Nanobody mutations against a bacterial DUF4325 domain-containing protein

The target was a bacterial DUF4325 domain-containing protein, with the sequence: MTFFALKEFGSVLTGREYGKTIYGTLAEKLVHPAGLDFEGVESMGSSFGDEIVIPIARDQGNKIVVRNANQVITSCLMDIAEENQISIEIELRH

The starting nanobody, numbered sequentially like the target, was: QVQLQESGGGLVQAGGSLRLSCAASGNISTILWIGWYRQAPGKEREFVAAILKRGILIYADSVKGRFTISRDNAKNTVYLQMNSLKPEDTAVYYCASGGLKYWGQGTQVTVSS

Modelled complex:
Amino acid sequence: MTFFALKEFGSVLTGREYGKTIYGTLAEKLVHPAGLDFEGVESMGSSFGDEIVIPIARDQGNKIVVRNANQVITSCLMDIAEENQISIEIELRH
Amino acid sequence: QVQLQESGGGLVQAGGSLRLSCAASGNISTILWIGWYRQAPGKEREFVAAILKRGILIYADSVKGRFTISRDNAKNTVYLQMNSLKPEDTAVYYCASGGLKYWGQGTQVTVSS
Repeated sequence: MTFFALKEFGSVLTGREYGKTIYGTLAEKLVHPAGLDFEGVESMGSSFGDEIVIPIARDQGNKIVVRNANQVITSCLMDIAEENQISIEIELRH
Repeated sequence: QVQLQESGGGLVQAGGSLRLSCAASGNISTILWIGWYRQAPGKEREFVAAILKRGILIYADSVKGRFTISRDNAKNTVYLQMNSLKPEDTAVYYCASGGLKYWGQGTQVTVSS
């Protein structure tokens, strides 16, 4: 499984259009199954998260693994999961 | 407004079990998930498990296979069954919801070796 480090795009990740832009960049390099690494990310807006999490999960059976998410980000991910019928597996920092 | 109240914490030997309860009251129909977080001394609060409104269950990798989250809708109560407890599970356990707007007061779980 390949993990993409979101800290490369900032520590505060907000905005739907920014999410679409980042997804477009990642889509060229995606190898499924893919996961997201939130190390160094302090917060994420739901609109940004929608544009990243949903399309990746849809292309791999409505499932995605995330790691190093803090409590605020895990809360956002659970909102996305409920609203979009996605299974999210949360790996805590090791 | 939503109120959350935890219960069921205590002292247990390693390998033992405990069941935590989270009773929810107030305007609970709008809640997307109810979950558990824990905080050990000197550490950041971390995710443990959640049950989503539609019934999807989410677990942190450190507790998967040992902890089971469930719900009794008639009592508006979420349960965390904790089996095969380890000393590293020692923490204050918090019930949370509403995008982390609502928190209980916490219940202490102490696992002795």

All structures and changes in binding described here came from prediction, not measurement.

The first mutant had leucine in place of Ile58, a CDR2 residue that rested against the target's Met78 and Ile90. It was a far poorer predicted binder than the starting design, with no reliable placement on the target. Since the two side chains are isomers, shape probably mattered more here than hydrophobicity alone.

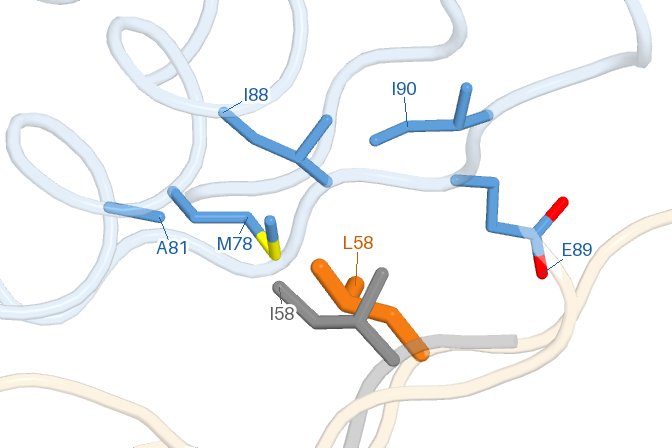
Leucine replaces Ile58 near Met78 and Ile90, with the old side chain gray, the new one orange and target residues blue. Throughout, dashed lines are the polar contacts of just the one model drawn; the text follows the consensus of the predictions, so the two can differ.

The second mutant put asparagine in place of Leu52 and glutamate in place of Arg54, both in CDR2. Leu52 lay against the target's Ala81 and Glu82, while Arg54 touched Gln85 and formed a salt bridge and a main-chain hydrogen bond with Glu82. The pair ranked much worse and left the binding mode uncertain. Lost nonpolar contact and repulsion from Glu82 could both have contributed.

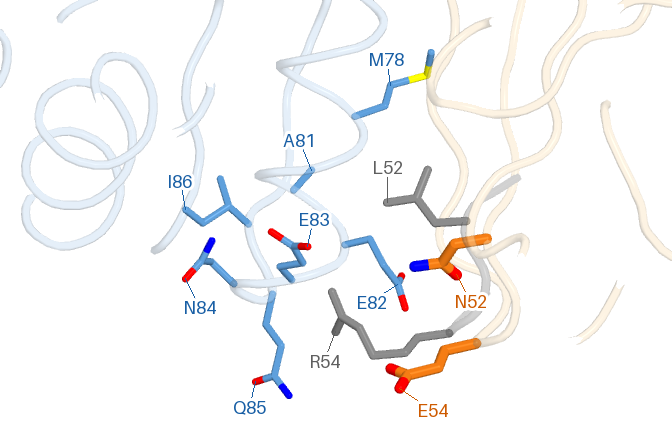
Asn52 and Glu54 are shown near the target's Ala81, Glu82 and Gln85.

Next came arginine in place of Leu32 in CDR1, tyrosine in place of Lys53 in CDR2 and serine in place of Gly99 in CDR3. Leu32 had contacted the target's Asp79, Glu82 and Glu83, Lys53 had met Glu82, and Gly99 had grazed Ser75. The combination was predicted to be beneficial and became the current lead. Arg32 formed salt bridges with Asp79 and Glu83, Tyr53 lay against Glu82, Ser99 hydrogen-bonded to Asp79, and the binder's Tyr37 gained contact with Met78. Positive charge plausibly suited this acidic helix, though the three contributions could not be separated.

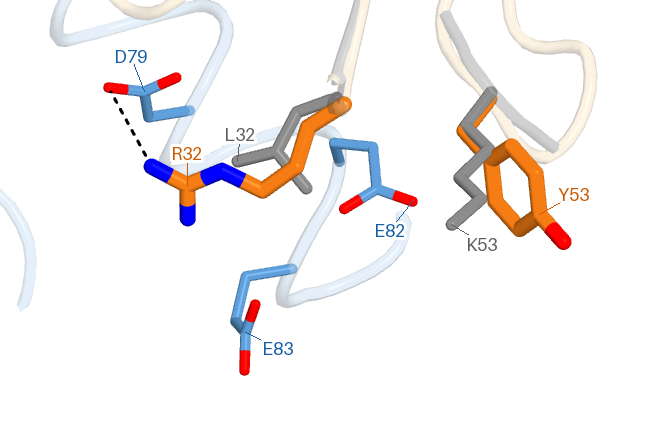
Arg32 and Tyr53 appear beside the target's Asp79, Glu82 and Glu83.

The fourth mutant carried valine in place of Leu52, phenylalanine in place of Ile58 and asparagine in place of Ser99. In the current lead, these positions touched the target's Ala81 and Glu82, Ile88 and Ile90, and Asp79, respectively. It was far inferior by the score, with no dependable complex. Valine may have been too short or phenylalanine too bulky.

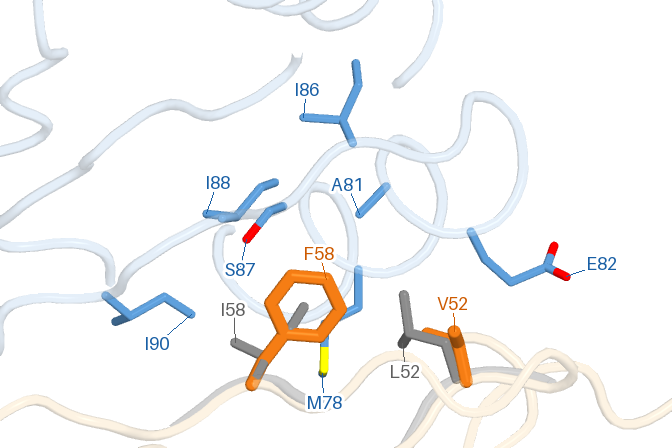
Val52 and Phe58 are drawn with the target's Ala81, Glu82, Ile88 and Ile90.

Lysine in place of Arg32 was then combined with valine in place of Tyr53 and proline in place of Leu100. Arg32 paired with the target's Asp79 and Glu83, Tyr53 met Glu82, and Leu100 in CDR3 covered Gln71 and Ser75. This mutant was expected to bind much more weakly, and its orientation was unresolved. Proline could have distorted CDR3, but no mutation could be singled out.

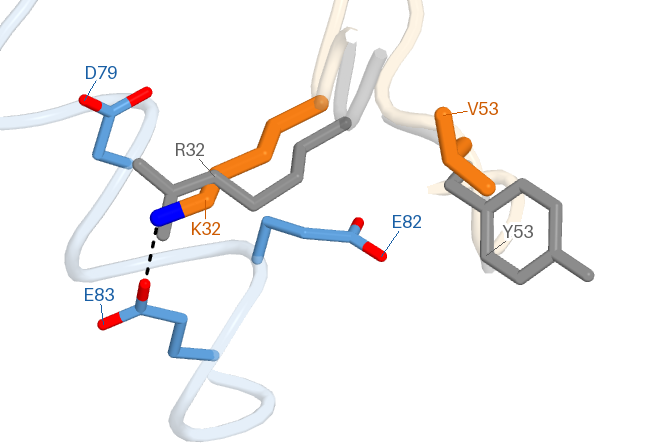
Lys32 and Val53 are shown with the target's Asp79, Glu82 and Glu83.

The sixth mutant had threonine in place of Arg32, leucine in place of Tyr53 and glutamate in place of Ile58, residues that faced the target's Asp79 and Glu83, Glu82, and Ile88 and Ile90, respectively. It ranked far worse and yielded no convincing complex. Removing salt bridges and introducing a charge beside nonpolar residues were both likely costs.

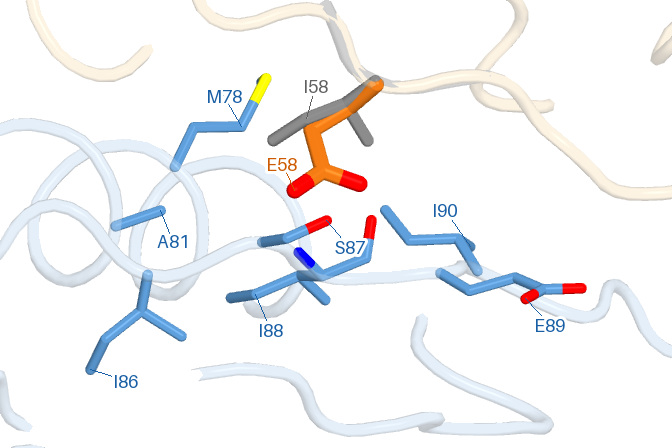
Glutamate replaces Ile58 near the target's Met78, Ile88 and Ile90.

Another mutant put tyrosine in place of Trp33, arginine in place of Tyr53 and asparagine in place of Tyr59. Trp33 in CDR1 covered the target's Ser75 and Met78 and hydrogen-bonded to Asp79. Tyr53 touched Glu82, and Tyr59 in CDR2 only brushed Ile90. The set was predicted to be strongly deleterious, with no trustworthy binding mode. Losing tryptophan's broad ring was one possible cause.

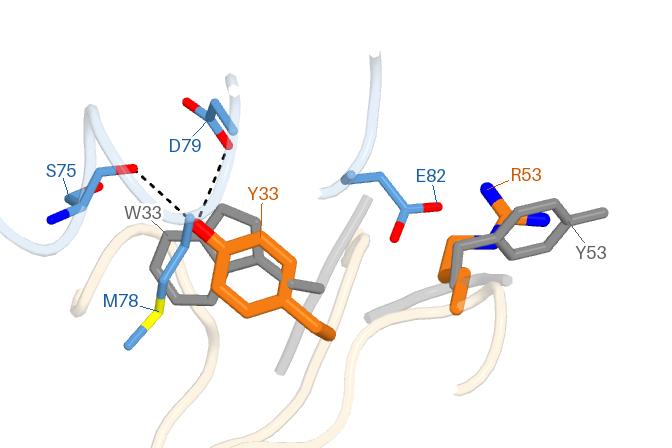
Tyr33 and Arg53 appear with the target's Ser75, Met78, Asp79 and Glu82.

The eighth mutant had only leucine in place of Arg32, the partner of the target's Asp79 and Glu83. It was a much poorer predicted binder and could not be placed reliably. This suggested that the current lead depended on those salt bridges, although leucine had been tolerated in the starting background.

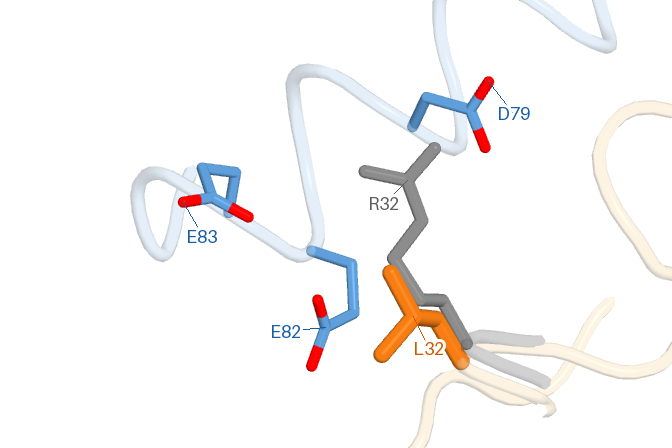
Leucine replaces Arg32 beside the target's Asp79, Glu82 and Glu83.

Leucine in place of Ile58 was then tested in the current lead, where the isoleucine contacted the target's Ile88 and Ile90. It ranked far worse, without a settled orientation. The same result in two backgrounds suggested that isoleucine's branching near the backbone suited this site.

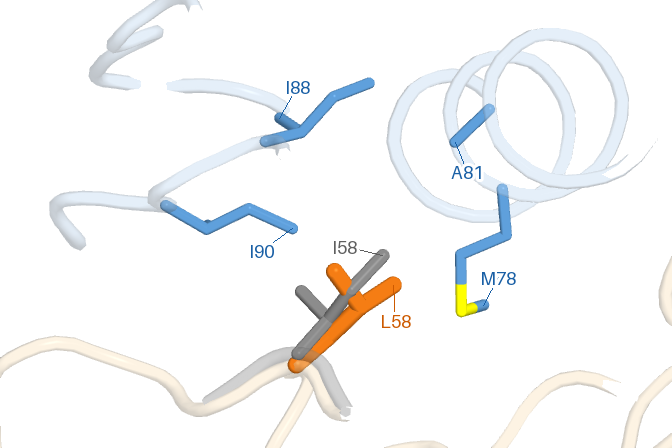
Leucine replaces Ile58 near the target's Ile88 and Ile90.

The tenth mutant had glutamate in place of Leu52, which leaned on the target's Ala81 and Glu82. Binding was expected to be far weaker, and no credible complex emerged. The mutation probably traded nonpolar contact for repulsion from Glu82.

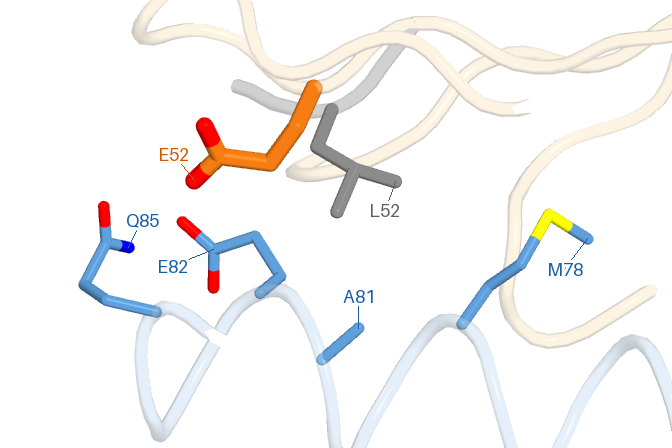
Glutamate replaces Leu52 next to the target's Ala81 and Glu82.

Methionine in place of Ile58 came with threonine in place of Ser99. The old residues touched the target's Ile88 and Ile90 and hydrogen-bonded to Asp79, respectively. By the score, the mutant was greatly inferior, and its placement was doubtful. Flexible methionine may have fitted less well than isoleucine, though threonine could also have contributed.

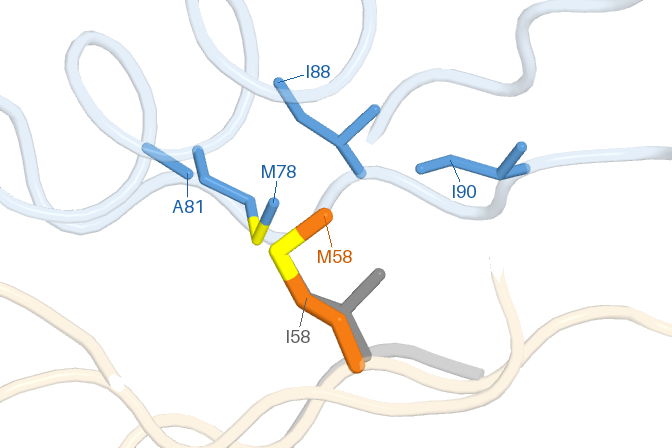
Methionine replaces Ile58 among the target's Met78, Ile88 and Ile90.

The twelfth mutant put tyrosine in place of Arg32, which paired with the target's Asp79 and Glu83, and isoleucine in place of Leu100, which covered Gln71 and Ser75. It ranked much worse, leaving no reliable contacts to inspect. Losing the positive charge was a plausible cause, but the CDR3 mutation was not tested separately.

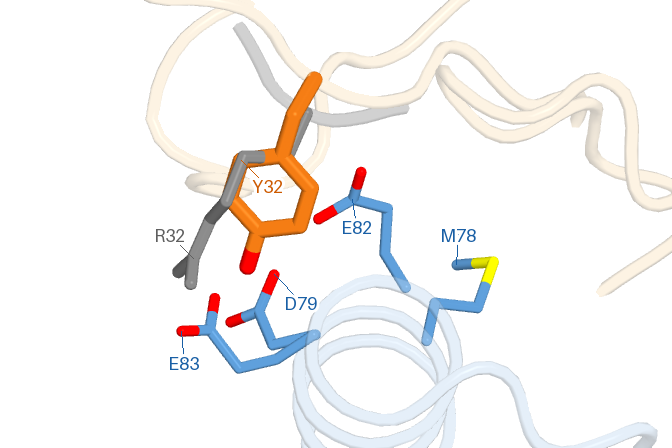
Tyrosine replaces Arg32 near the target's Asp79, Glu82 and Glu83.

Tyrosine in place of Leu52 was paired with valine in place of Leu100. These leucines lay against the target's Ala81 and Glu82 and its Gln71 and Ser75, respectively. The pair was predicted to be highly deleterious, with an uncertain binding mode. The ring may have crowded the helix, or valine may have lacked reach.

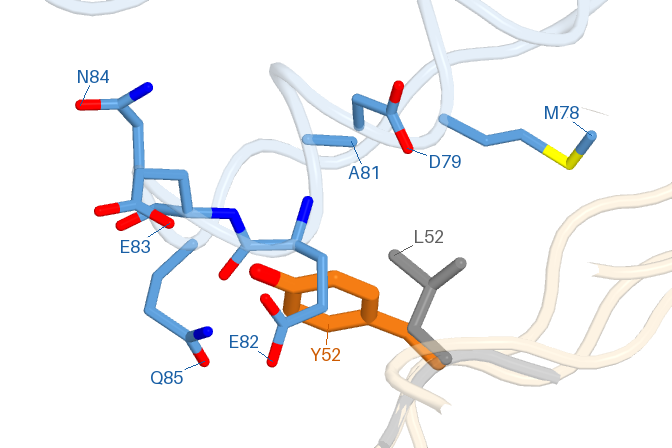
Tyrosine replaces Leu52 by the target's Ala81 and Glu82.

The fourteenth mutant had glycine in place of Ser99, which hydrogen-bonded to the target's Asp79, and serine in place of Lys101, a CDR3 residue with no lasting target contact. It was a better predicted binder and became the current lead. Gly99 only grazed Ser75, and Ser101 made no consistent contact. The contacts did not explain the gain, but the Ser99 hydrogen bond appeared dispensable.

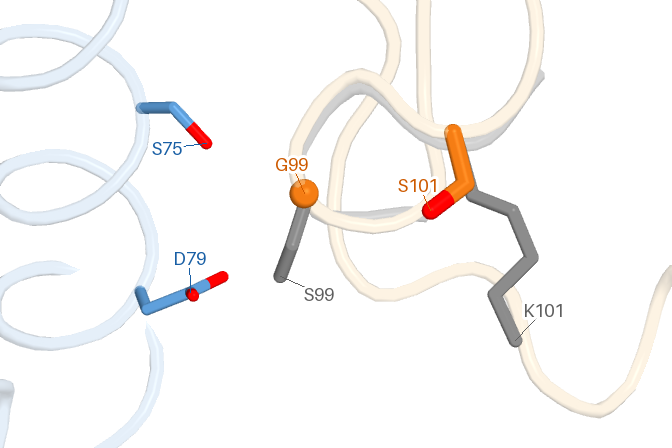
Gly99 and Ser101 are shown with the target's Ser75 and Asp79.

Next were serine in place of Thr30 in CDR1, lysine in place of Tyr53 and aspartate in place of Ser101. Only Tyr53 had a persistent contact, a hydrogen bond from its backbone to the target's Glu82. The mutant ranked far worse. Lys53 kept that bond and the other two stayed clear of the target, while the binder's Arg32 lost its packing against Asp79. These small differences did not account for so large a drop.

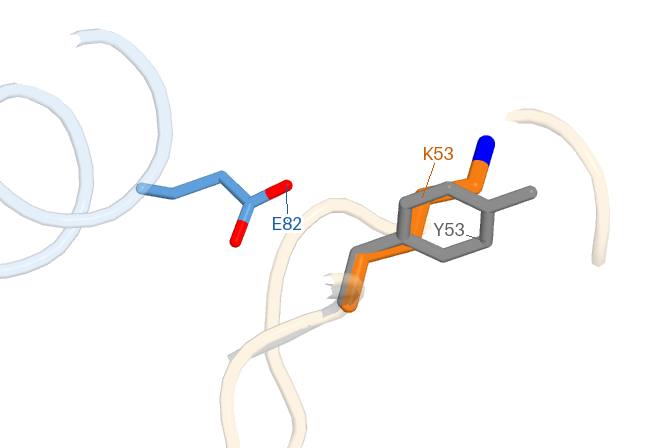
Lysine replaces Tyr53 beside the target's Glu82.

The sixteenth mutant carried serine in place of Ala50, a CDR2 residue against the target's Met78, and methionine in place of Gly99, which skimmed Ser75. It was expected to be a much weaker binder and found no dependable orientation. A hydroxyl beside nonpolar Met78 may have been unfavorable, though neither mutation was isolated.

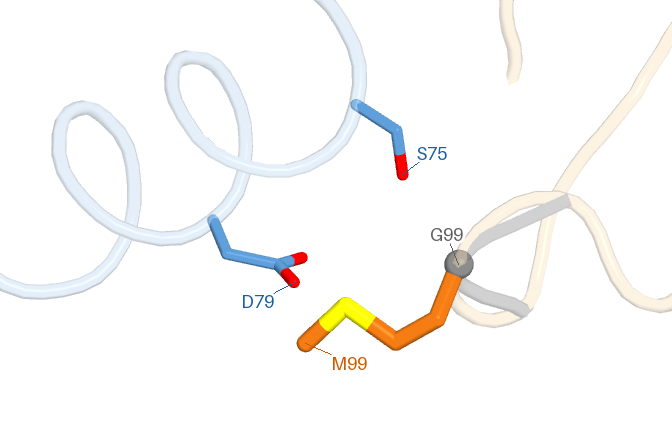
Methionine replaces Gly99 near the target's Ser75 and Asp79.

Lysine in place of Arg32 was then tried alone. The arginine formed salt bridges with the target's Asp79 and Glu83 and hydrogen-bonded to the Asp79 backbone. This mutant was superior by the score and became the current lead. Lys32 kept the Glu83 salt bridge and lay against Asp79, Glu82 and Glu83. The binder's Tyr53 also gained packing against Glu82, and Arg54 gained hydrogen bonds to the backbones of Glu82 and Glu83. The slimmer cation perhaps let CDR2 settle closer, and the fifth mutant's decline now looked more attributable to its other mutations.

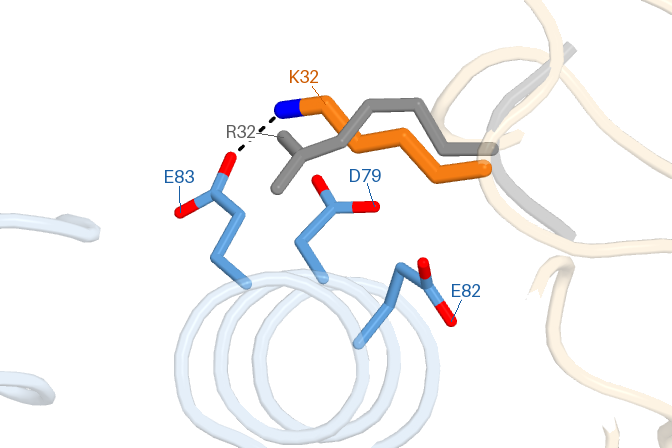
Lysine replaces Arg32 among the target's Asp79, Glu82 and Glu83.

The eighteenth mutant put serine in place of Tyr53, which packed and hydrogen-bonded against the target's Glu82, and arginine in place of Gly99, which brushed Ser75. It ranked better and became the current lead. Ser53 touched and hydrogen-bonded to Glu82, while Arg99 reached Cys76 and formed a salt bridge with Asp79. The binder's Leu52 lost a contact with Met78, and Arg54 lost its bond to the Glu83 backbone. Giving Asp79 a charged partner again may have outweighed those losses, although serine could share the credit.

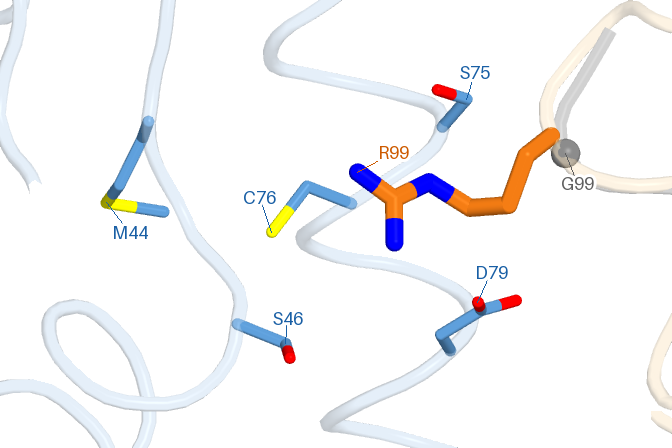
Arginine replaces Gly99 near the target's Ser75, Cys76 and Asp79.

The nineteenth mutant had aspartate in place of Leu52, which rested on the target's Ala81 and Glu82, and isoleucine in place of Tyr59, which hardly reached Ile90. It was a far poorer predicted binder, with no credible placement. As with glutamate at position 52, repulsion and lost packing were likely, though Ile59 may have added to the cost.

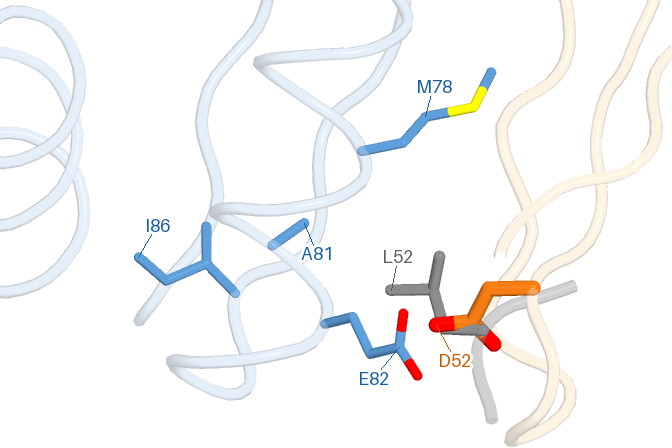
Aspartate replaces Leu52 beside the target's Ala81 and Glu82.

The best design was the eighteenth mutant, which ranked far better than the start and had a confidently predicted interface. It differed by Lys32, Ser53, Arg99 and Ser101, and its sequence was: QVQLQESGGGLVQAGGSLRLSCAASGNISTIKWIGWYRQAPGKEREFVAAILSRGILIYADSVKGRFTISRDNAKNTVYLQMNSLKPEDTAVYYCASGRLSYWGQGTQVTVSS

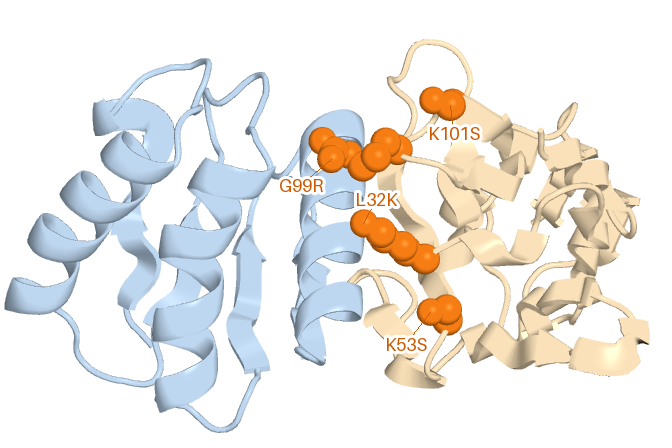
The final complex shows the target in pale blue, the binder in pale orange and the changed side chains as orange spheres.

The predictions favored positive charge facing the target's acidic helix, with binder Lys32 at Glu83, Arg54 at Glu82 and Arg99 at Asp79. Position 53 accommodated a small hydrogen-bonding serine. They also favored keeping the nonpolar contacts: binder Trp33, Tyr37, Phe47 and Ala50 around target Met78, Leu52 on Ala81 and Glu82, Ile58 on Ile88 and Ile90, and Leu100 on Gln71 and Ser75. In the framework, Asp61 hydrogen-bonded to the target's Ile90, Leu92 and His94, and Lys64 paired with Glu89, though no framework position was varied.

The clearest things to avoid, by these predictions, were acidic side chains near the target's Glu82, loss of the charge at binder position 32, and even a conservative swap of Ile58. Every mutant that replaced Leu52 or Leu100 also ranked far worse, although most carried other mutations.